# Designing a minibinder for methylmalonyl-CoA epimerase

Target, methylmalonyl-CoA epimerase: MITGLDHVAIAVKNLEETVRLYETVLGLKAERIEPFPPQKVKVAIFRLGETKIELISPMSPESTVARFLEKRGEGLHHIAIQVDNLEETLEILKAKGVKLVDEKPRLGVEGVKVAFIHPKSMSGVLVELCQKH

Starting binder: MKKFTIKEIEEFYKEDFIKIAKEMKKEGKTKEEIEKILVNLINDLNIDPDFMELKEVKGLEYALSMVEEALILNGIN

Folding the sequences together gives this model.
Amino acid sequence: MITGLDHVAIAVKNLEETVRLYETVLGLKAERIEPFPPQKVKVAIFRLGETKIELISPMSPESTVARFLEKRGEGLHHIAIQVDNLEETLEILKAKGVKLVDEKPRLGVEGVKVAFIHPKSMSGVLVELCQKH
Amino acid sequence: MKKFTIKEIEEFYKEDFIKIAKEMKKEGKTKEEIEKILVNLINDLNIDPDFMELKEVKGLEYALSMVEEALILNGIN
Repeated sequence: MITGLDHVAIAVKNLEETVRLYETVLGLKAERIEPFPPQKVKVAIFRLGETKIELISPMSPESTVARFLEKRGEGLHHIAIQVDNLEETLEILKAKGVKLVDEKPRLGVEGVKVAFIHPKSMSGVLVELCQKH
Repeated sequence: MKKFTIKEIEEFYKEDFIKIAKEMKKEGKTKEEIEKILVNLINDLNIDPDFMELKEVKGLEYALSMVEEALILNGIN
């Protein structure tokens, strides 16, 4: 069952510059800035009530975020939706014929179990499902 | 988001793999290391809708051939 919106992820070229921009323009303060080595990105997190903005930038040229930036420029990368039972949700989606990037959970930012729905099944939007605790 | 033709996607990723292989050779990585990194990139690109469309149209074997082409064009033995 879907329980909420977890975050919106935005791909950016220069994380530190964009953090300063968001802090200046929106009057927010980044809660955390940290590397996420499994995806070769650095992440800055801005908390907005029960949801977050995640700015993501590549840490190496072979990051898929580096590819995204080169093809499409900076901008919205994905949305993340919280679910109460990730494994059960994935089985339901598979039974409906939904195309999944991840057929089994993997670890995402903050150690949360996640899995991605392929954008082909979501009108061109990359959707992350993340396990609510 | 802008939609790209299959030809545009193909040209982008061929050029991209050549560029990545060139940088890794400059860093002193071996053929085996470069090949592994590019094959892993292909797996990671499952979340890229353009690359997934390329794989659906041209096949995984074709996508993997772009790794070999990048190695050959950079003289990586």

All structures and binding effects described here are computed predictions, not experimental findings.

## 1. Could M52F+E56N give the binder a tighter hold on the target?

No, a much looser hold is predicted. In the starting design, the first incumbent, helix 3 rests M52 against the target's H118, while E56 forms salt bridges with target K99 and K120. The variant cannot be placed reliably. Losing the negative charge may be responsible, though the rigid new ring could also fit poorly.

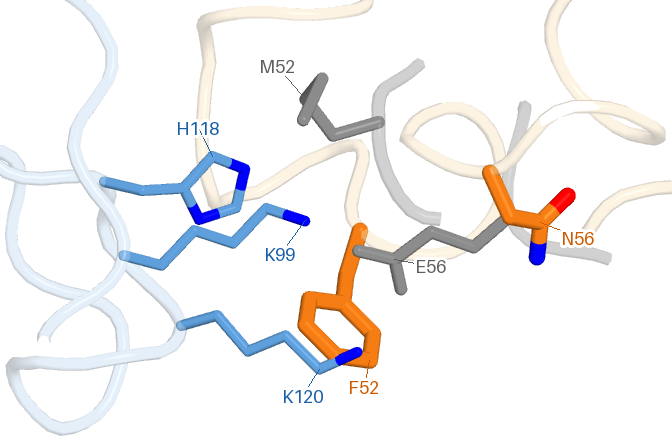
M52F+E56N is laid onto the earlier pose near target K99, H118 and K120, with old side chains gray, new ones orange and target residues blue. Each close-up shows one of several predicted models, with close polar atoms joined by dashes; only those that persist from model to model count as bonds in the text.

## 2. Would you expect M52S+A63L to help this binder engage the target?

Yes, it is predicted to help, and the variant becomes the incumbent. The small S52 only grazes target H118 and P119, and position 63, in helix 4, makes no lasting contact before or after. Binder I20 now meets target R67, and binder D16 no longer crowds the like-charged target E70, although binder Y13 loses its hydrogen bond to target K71. Neither substitution can be credited alone.

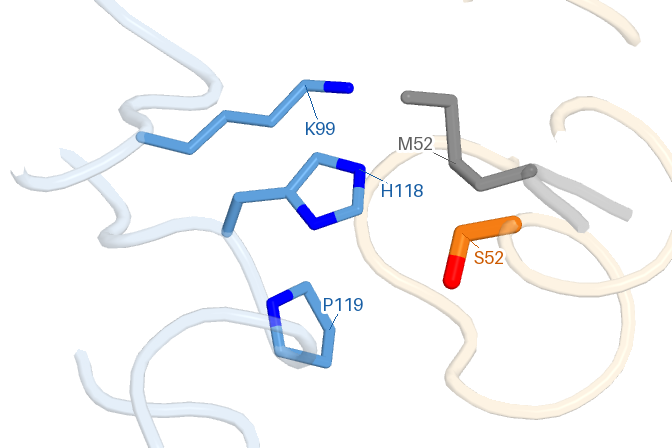
M52S is shown with target K99, H118 and P119.

## 3. Is F4D worth making?

Probably not; binding is predicted to fall, so the incumbent stays. F4, in the binder's opening loop, lies against target K71 and R72. Aspartate forms a salt bridge with K71 instead, and binder D48 gains one with R72, but binder K2 loses its backbone hydrogen bond to R72. Lysine and arginine have long carbon stems, and covering them with a ring may be worth more here than pairing their charges.

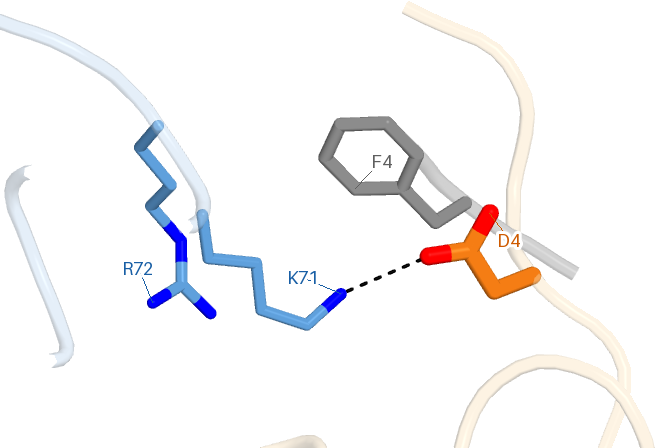
F4D is shown with target K71 and R72.

## 4. Could F4R tighten the binder's hold?

No, the predicted hold is far looser, and the substitution is dropped. No dependable pose emerges. Arginine removes the ring and brings a positive charge toward target K71 and R72, where repulsion is plausible.

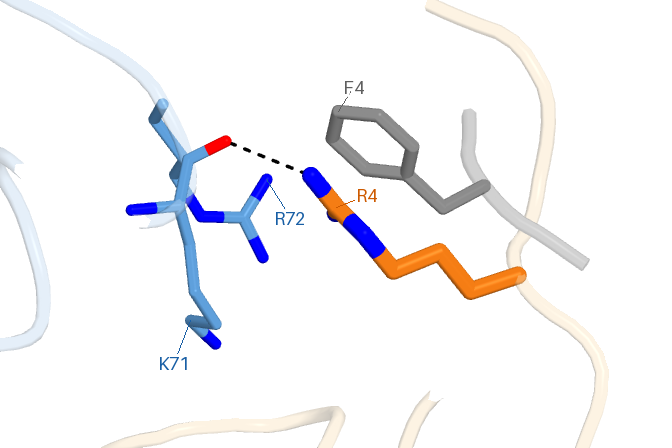
F4R is shown beside target K71 and R72.

## 5. Would you expect F4V to help engagement?

No, it is predicted to hinder engagement severely, and F4 stays. The binder's placement becomes uncertain. Valine is nonpolar but short and branched, which suggests that contact with target K71 and R72 needs reach and shape as well as hydrophobicity.

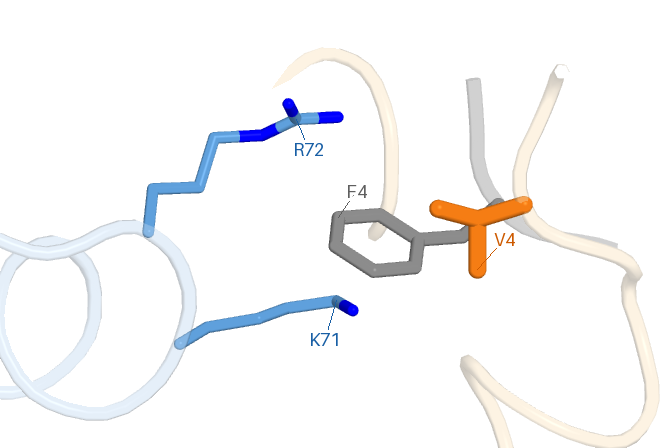
F4V is laid onto the earlier pose near target K71 and R72.

## 6. Is F12L+Y13F worth adopting?

Probably not; a steep fall in binding is predicted, and the incumbent stands. In helix 1, F12 touches target E70 and K71, and Y13 touches K71. With one ring and the neighboring hydroxyl gone, the model finds no convincing arrangement. Either loss could matter.

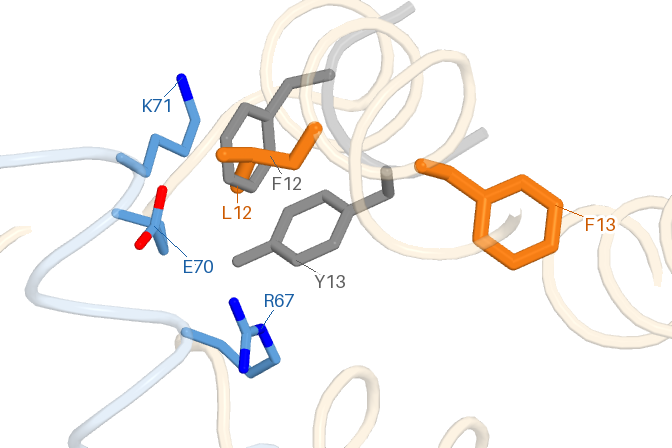
F12L+Y13F is laid onto the earlier pose near target R67, E70 and K71.

## 7. Could F12W give the binder a tighter hold?

Yes, a tighter hold is predicted, making this the incumbent. Tryptophan meets the same target residues, E70 and K71, perhaps covering more of their stems. The contacts do not really explain the gain, since the only addition places binder K19 near the like-charged target R67.

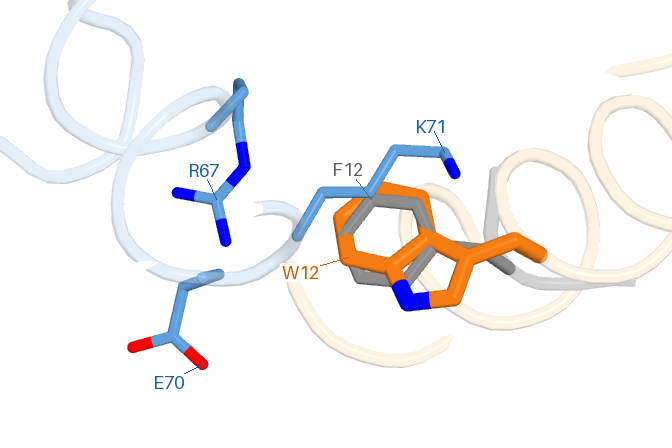
F12W is shown with target R67, E70 and K71.

## 8. Would you expect K2R+I20P+D48R to help the binder engage?

No, it should hinder engagement greatly according to the model, so none is kept. In the incumbent, K2 makes a backbone hydrogen bond to target R72, I20 leans on target R67, and the loop residue D48 brushes target F68 and P119. The variant has no trustworthy pose. Proline may disrupt helix 1, and R48 adds positive charge near an already basic surface.

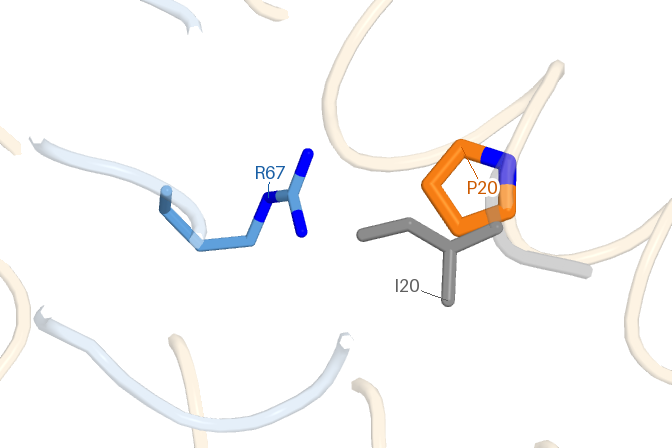
I20P is laid onto the earlier pose beside target R67.

## 9. Is D16E+I37A+E56D worth a try?

Probably not; predicted binding drops sharply, and the set is discarded. D16 pairs with target R67, I37 in helix 2 touches target E62, and E56 bridges target K99 and K120. Although every charge is preserved, the variant cannot be positioned with confidence. The altered reach of either acid, or the lost bulk at 37, could be the cause.

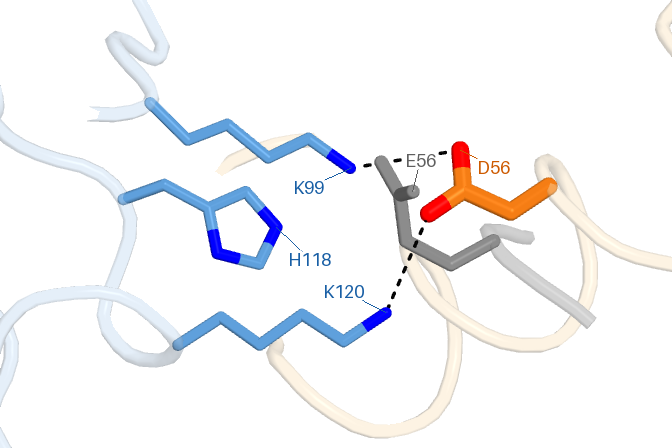
E56D is shown with target K99, H118 and K120.

## 10. Could W12F+N46P+I47G strengthen the hold?

No, a looser hold is predicted, and the incumbent remains. At the end of helix 2, I47 nestles against target V101, F116 and L126, which glycine can only skim. The binder shifts: position 46 goes from brushing target V101, H118 and P119 to meeting target Q39 and R106, and F12 touches target R67 as well as E70 and K71. Losing the hydrophobic anchor is a plausible cause, but it is not tested alone.

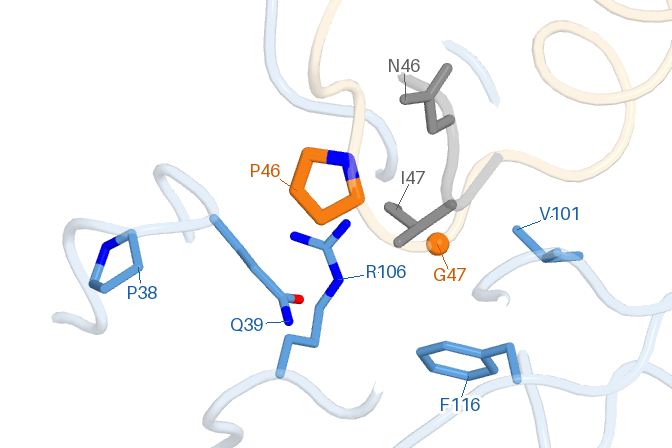
I47G+N46P is shown with the old binder laid onto the new pose, near target P38, Q39, V101, R106 and F116.

## 11. Would you expect F4Y+I37K+D44I to aid engagement?

No, a large setback is predicted, and the variant is set aside. It adds a hydroxyl to the ring beside target K71 and R72, puts a charge where I37 touches target E62, and removes the acid in helix 2 that pairs D44 with target K40. With no reliable pose, the effects cannot be separated.

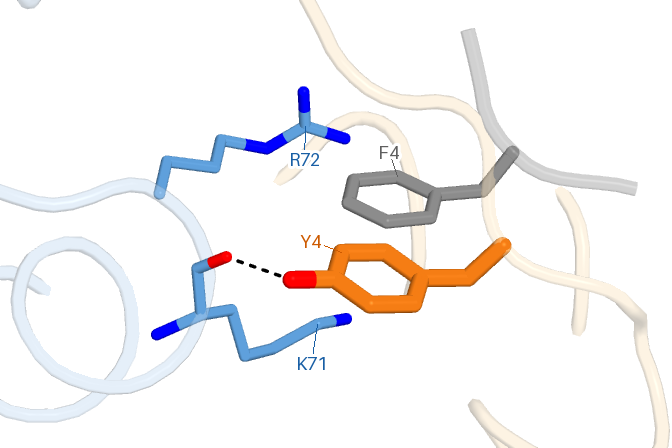
F4Y is shown with target K71 and R72.

## 12. Is K2A+K19S+L41R worth making?

Probably not; binding is predicted to fall a long way, so the incumbent holds. K2 bonds through the backbone to target R72, K19 forms a salt bridge with target E70, and L41 in helix 2 lies against target R67. The variant's pose is unresolved. Setting one arginine against another may be costly, as may giving up the bridge to E70.

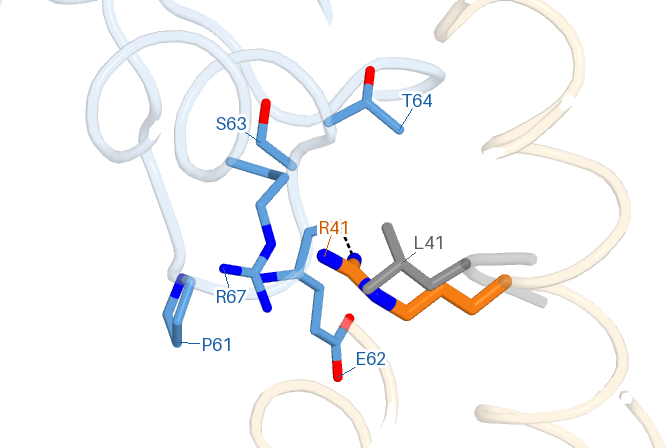
L41R is shown with target P61, E62, S63, T64 and R67.

## 13. Could E56V give a tighter hold?

No, the modelled hold is much looser, and E56 is retained. Its salt bridges to target K99 and K120 vanish, and valine finds no lasting partner. Binder E53 picks up K120, apparently without compensating, while binder K2 loses its hydrogen bond to target R72. This lone substitution suggests that a long acidic side chain matters here, consistent with steps 1 and 9.

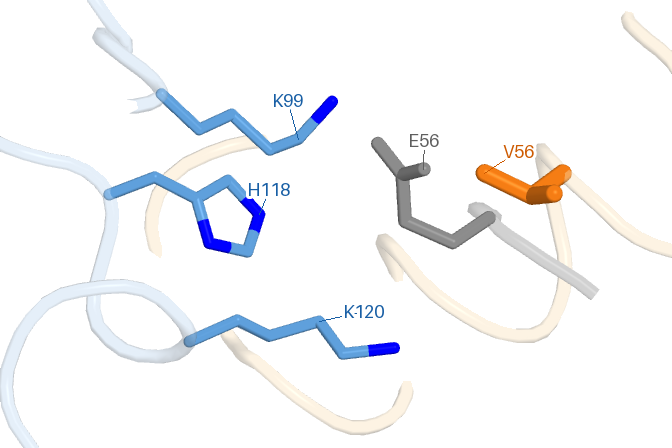
E56V is shown with target K99, H118 and K120.

## 14. Would you expect D48N to help the binder engage?

No, engagement is predicted to suffer badly, and D48 stays. The variant yields no credible pose, although D48 only brushes target F68 and P119 in the incumbent. Those contacts do not explain the loss. Since asparagine is similar in size, the charge may be what counts: D48 pairs with target K71 in the starting design.

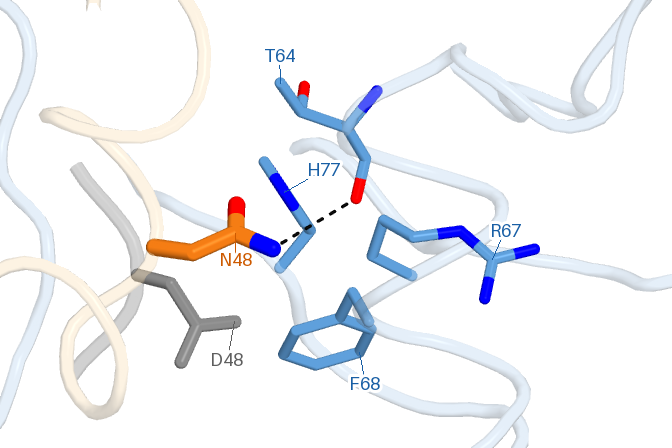
D48N is shown with target T64, R67, F68 and H77.

## 15. Is K2D+F4W+E56W worth adopting?

Probably not; a large loss of binding is predicted, and nothing carries forward. D2 lacks the backbone hydrogen bond to target R72, W4 keeps target K71 but loses R72, and W56 abandons target K99 and K120. Binder Y13 and D48 gain polar links to K71, which seem too little to offset losses at two separate sites.

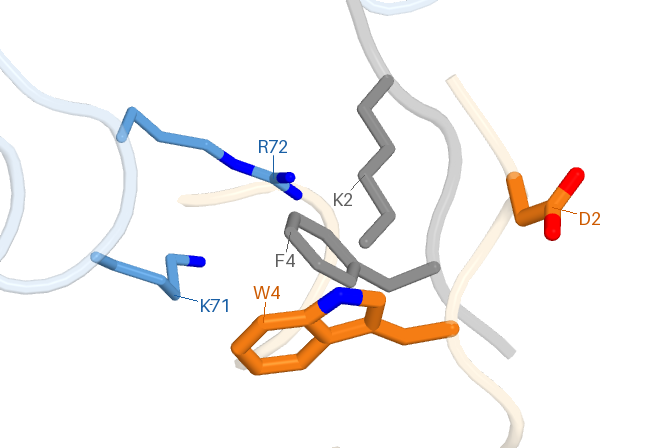
F4W+K2D is shown with target K71 and R72.

## 16. Could W12F+D16S+M24S tighten the hold?

Yes, the predicted hold is tighter, and this becomes the incumbent. The restored F12 still touches target E70 and K71. S16 replaces the salt bridge to target R67 with a hydrogen bond, while position 24 makes no lasting contact in either form. Binder Y13 now reaches R67, and binder I20 moves from R67 to target P61 and E62. A smaller residue at 16 may let helix 1 settle better, but no variant isolates it.

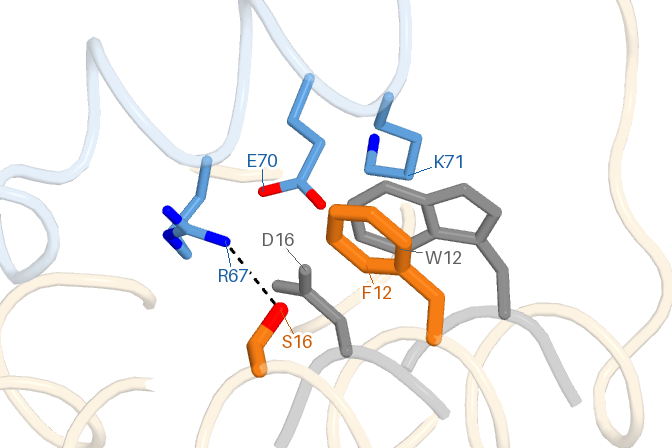
W12F+D16S is shown with target R67, E70 and K71.

## 17. Would you expect M1D+E56H to improve engagement?

No, it is predicted to hinder engagement, so the incumbent is unchanged. M1 rests on target R72, whereas D1 hardly reaches it. Histidine, mostly uncharged, makes neither of E56's salt bridges to target K99 and K120. The result fits step 13, though the change at position 1 may contribute.

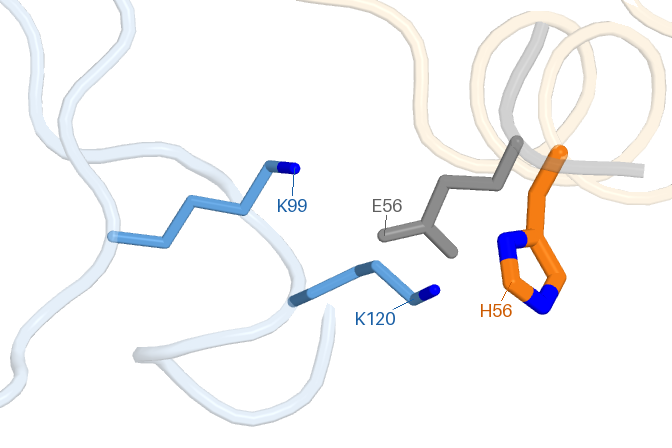
E56H is shown with target K99 and K120.

## 18. Is F4E worth making?

Probably not; binding is predicted to fall sharply, and F4 remains. Like aspartate, glutamate trades the ring's contacts with target K71 and R72 for a salt bridge to K71. Binder D48 gains a bridge to R72, but binder K2, Y13 and I47 lose contact with target R72, R67 and F116, respectively. Charge pairing again seems a poor replacement for the ring.

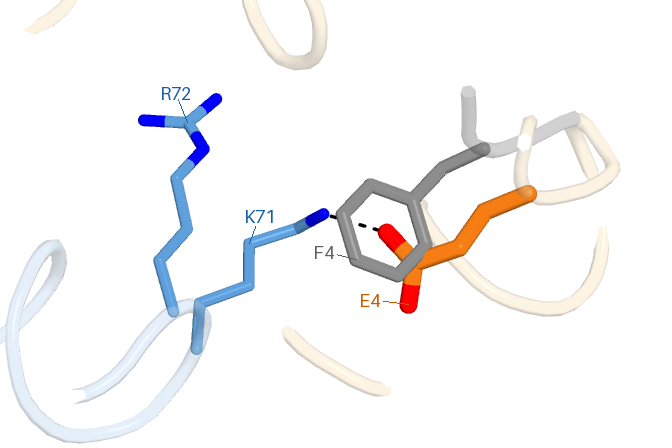
F4E is shown with target K71 and R72.

## Which design comes out best?

The incumbent from step 16 does. It carries D16S+M24S+M52S+A63L and is predicted to bind far better than the starting design, with a confidently modelled interface.

Final binder: MKKFTIKEIEEFYKESFIKIAKESKKEGKTKEEIEKILVNLINDLNIDPDFSELKEVKGLEYLLSMVEEALILNGIN

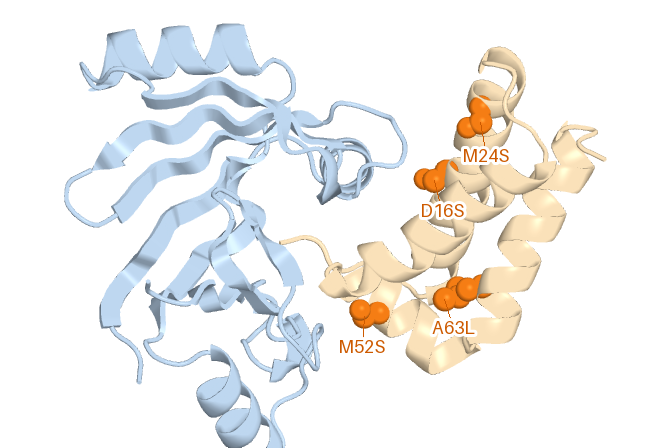
The whole final complex is shown with the target pale blue, the binder pale orange and the side chains that differ from the start as orange spheres.

## What does this target want from a binder?

The predictions favor aromatic cover for the target's E70, K71 and R72. Binder position 4 does best as phenylalanine, since acidic, basic and smaller nonpolar replacements each fare worse on their own. Position 12 accommodates phenylalanine or tryptophan, with Y13 alongside.

They also favor acids facing the target's basic residues: binder E56 for K99 and K120, D48 for K71, and D50 for K71 and R72. Single substitutions support keeping E56 and D48, while the case for D50 rests on its contacts.

Nonpolar side chains fill out the modelled interface, with binder I47 against target V101, F116 and L126, and binder L41 and L45 against target R67. The best design uses small serines at 16 and 52 to hydrogen-bond with target R67 and H118, though each arrives with other substitutions.

The predictions argue against replacing F4, neutralizing D48 or E56, and adding positive charge near target R67, K71 and R72. A new salt bridge is not expected to help automatically when it displaces a well-fitted ring.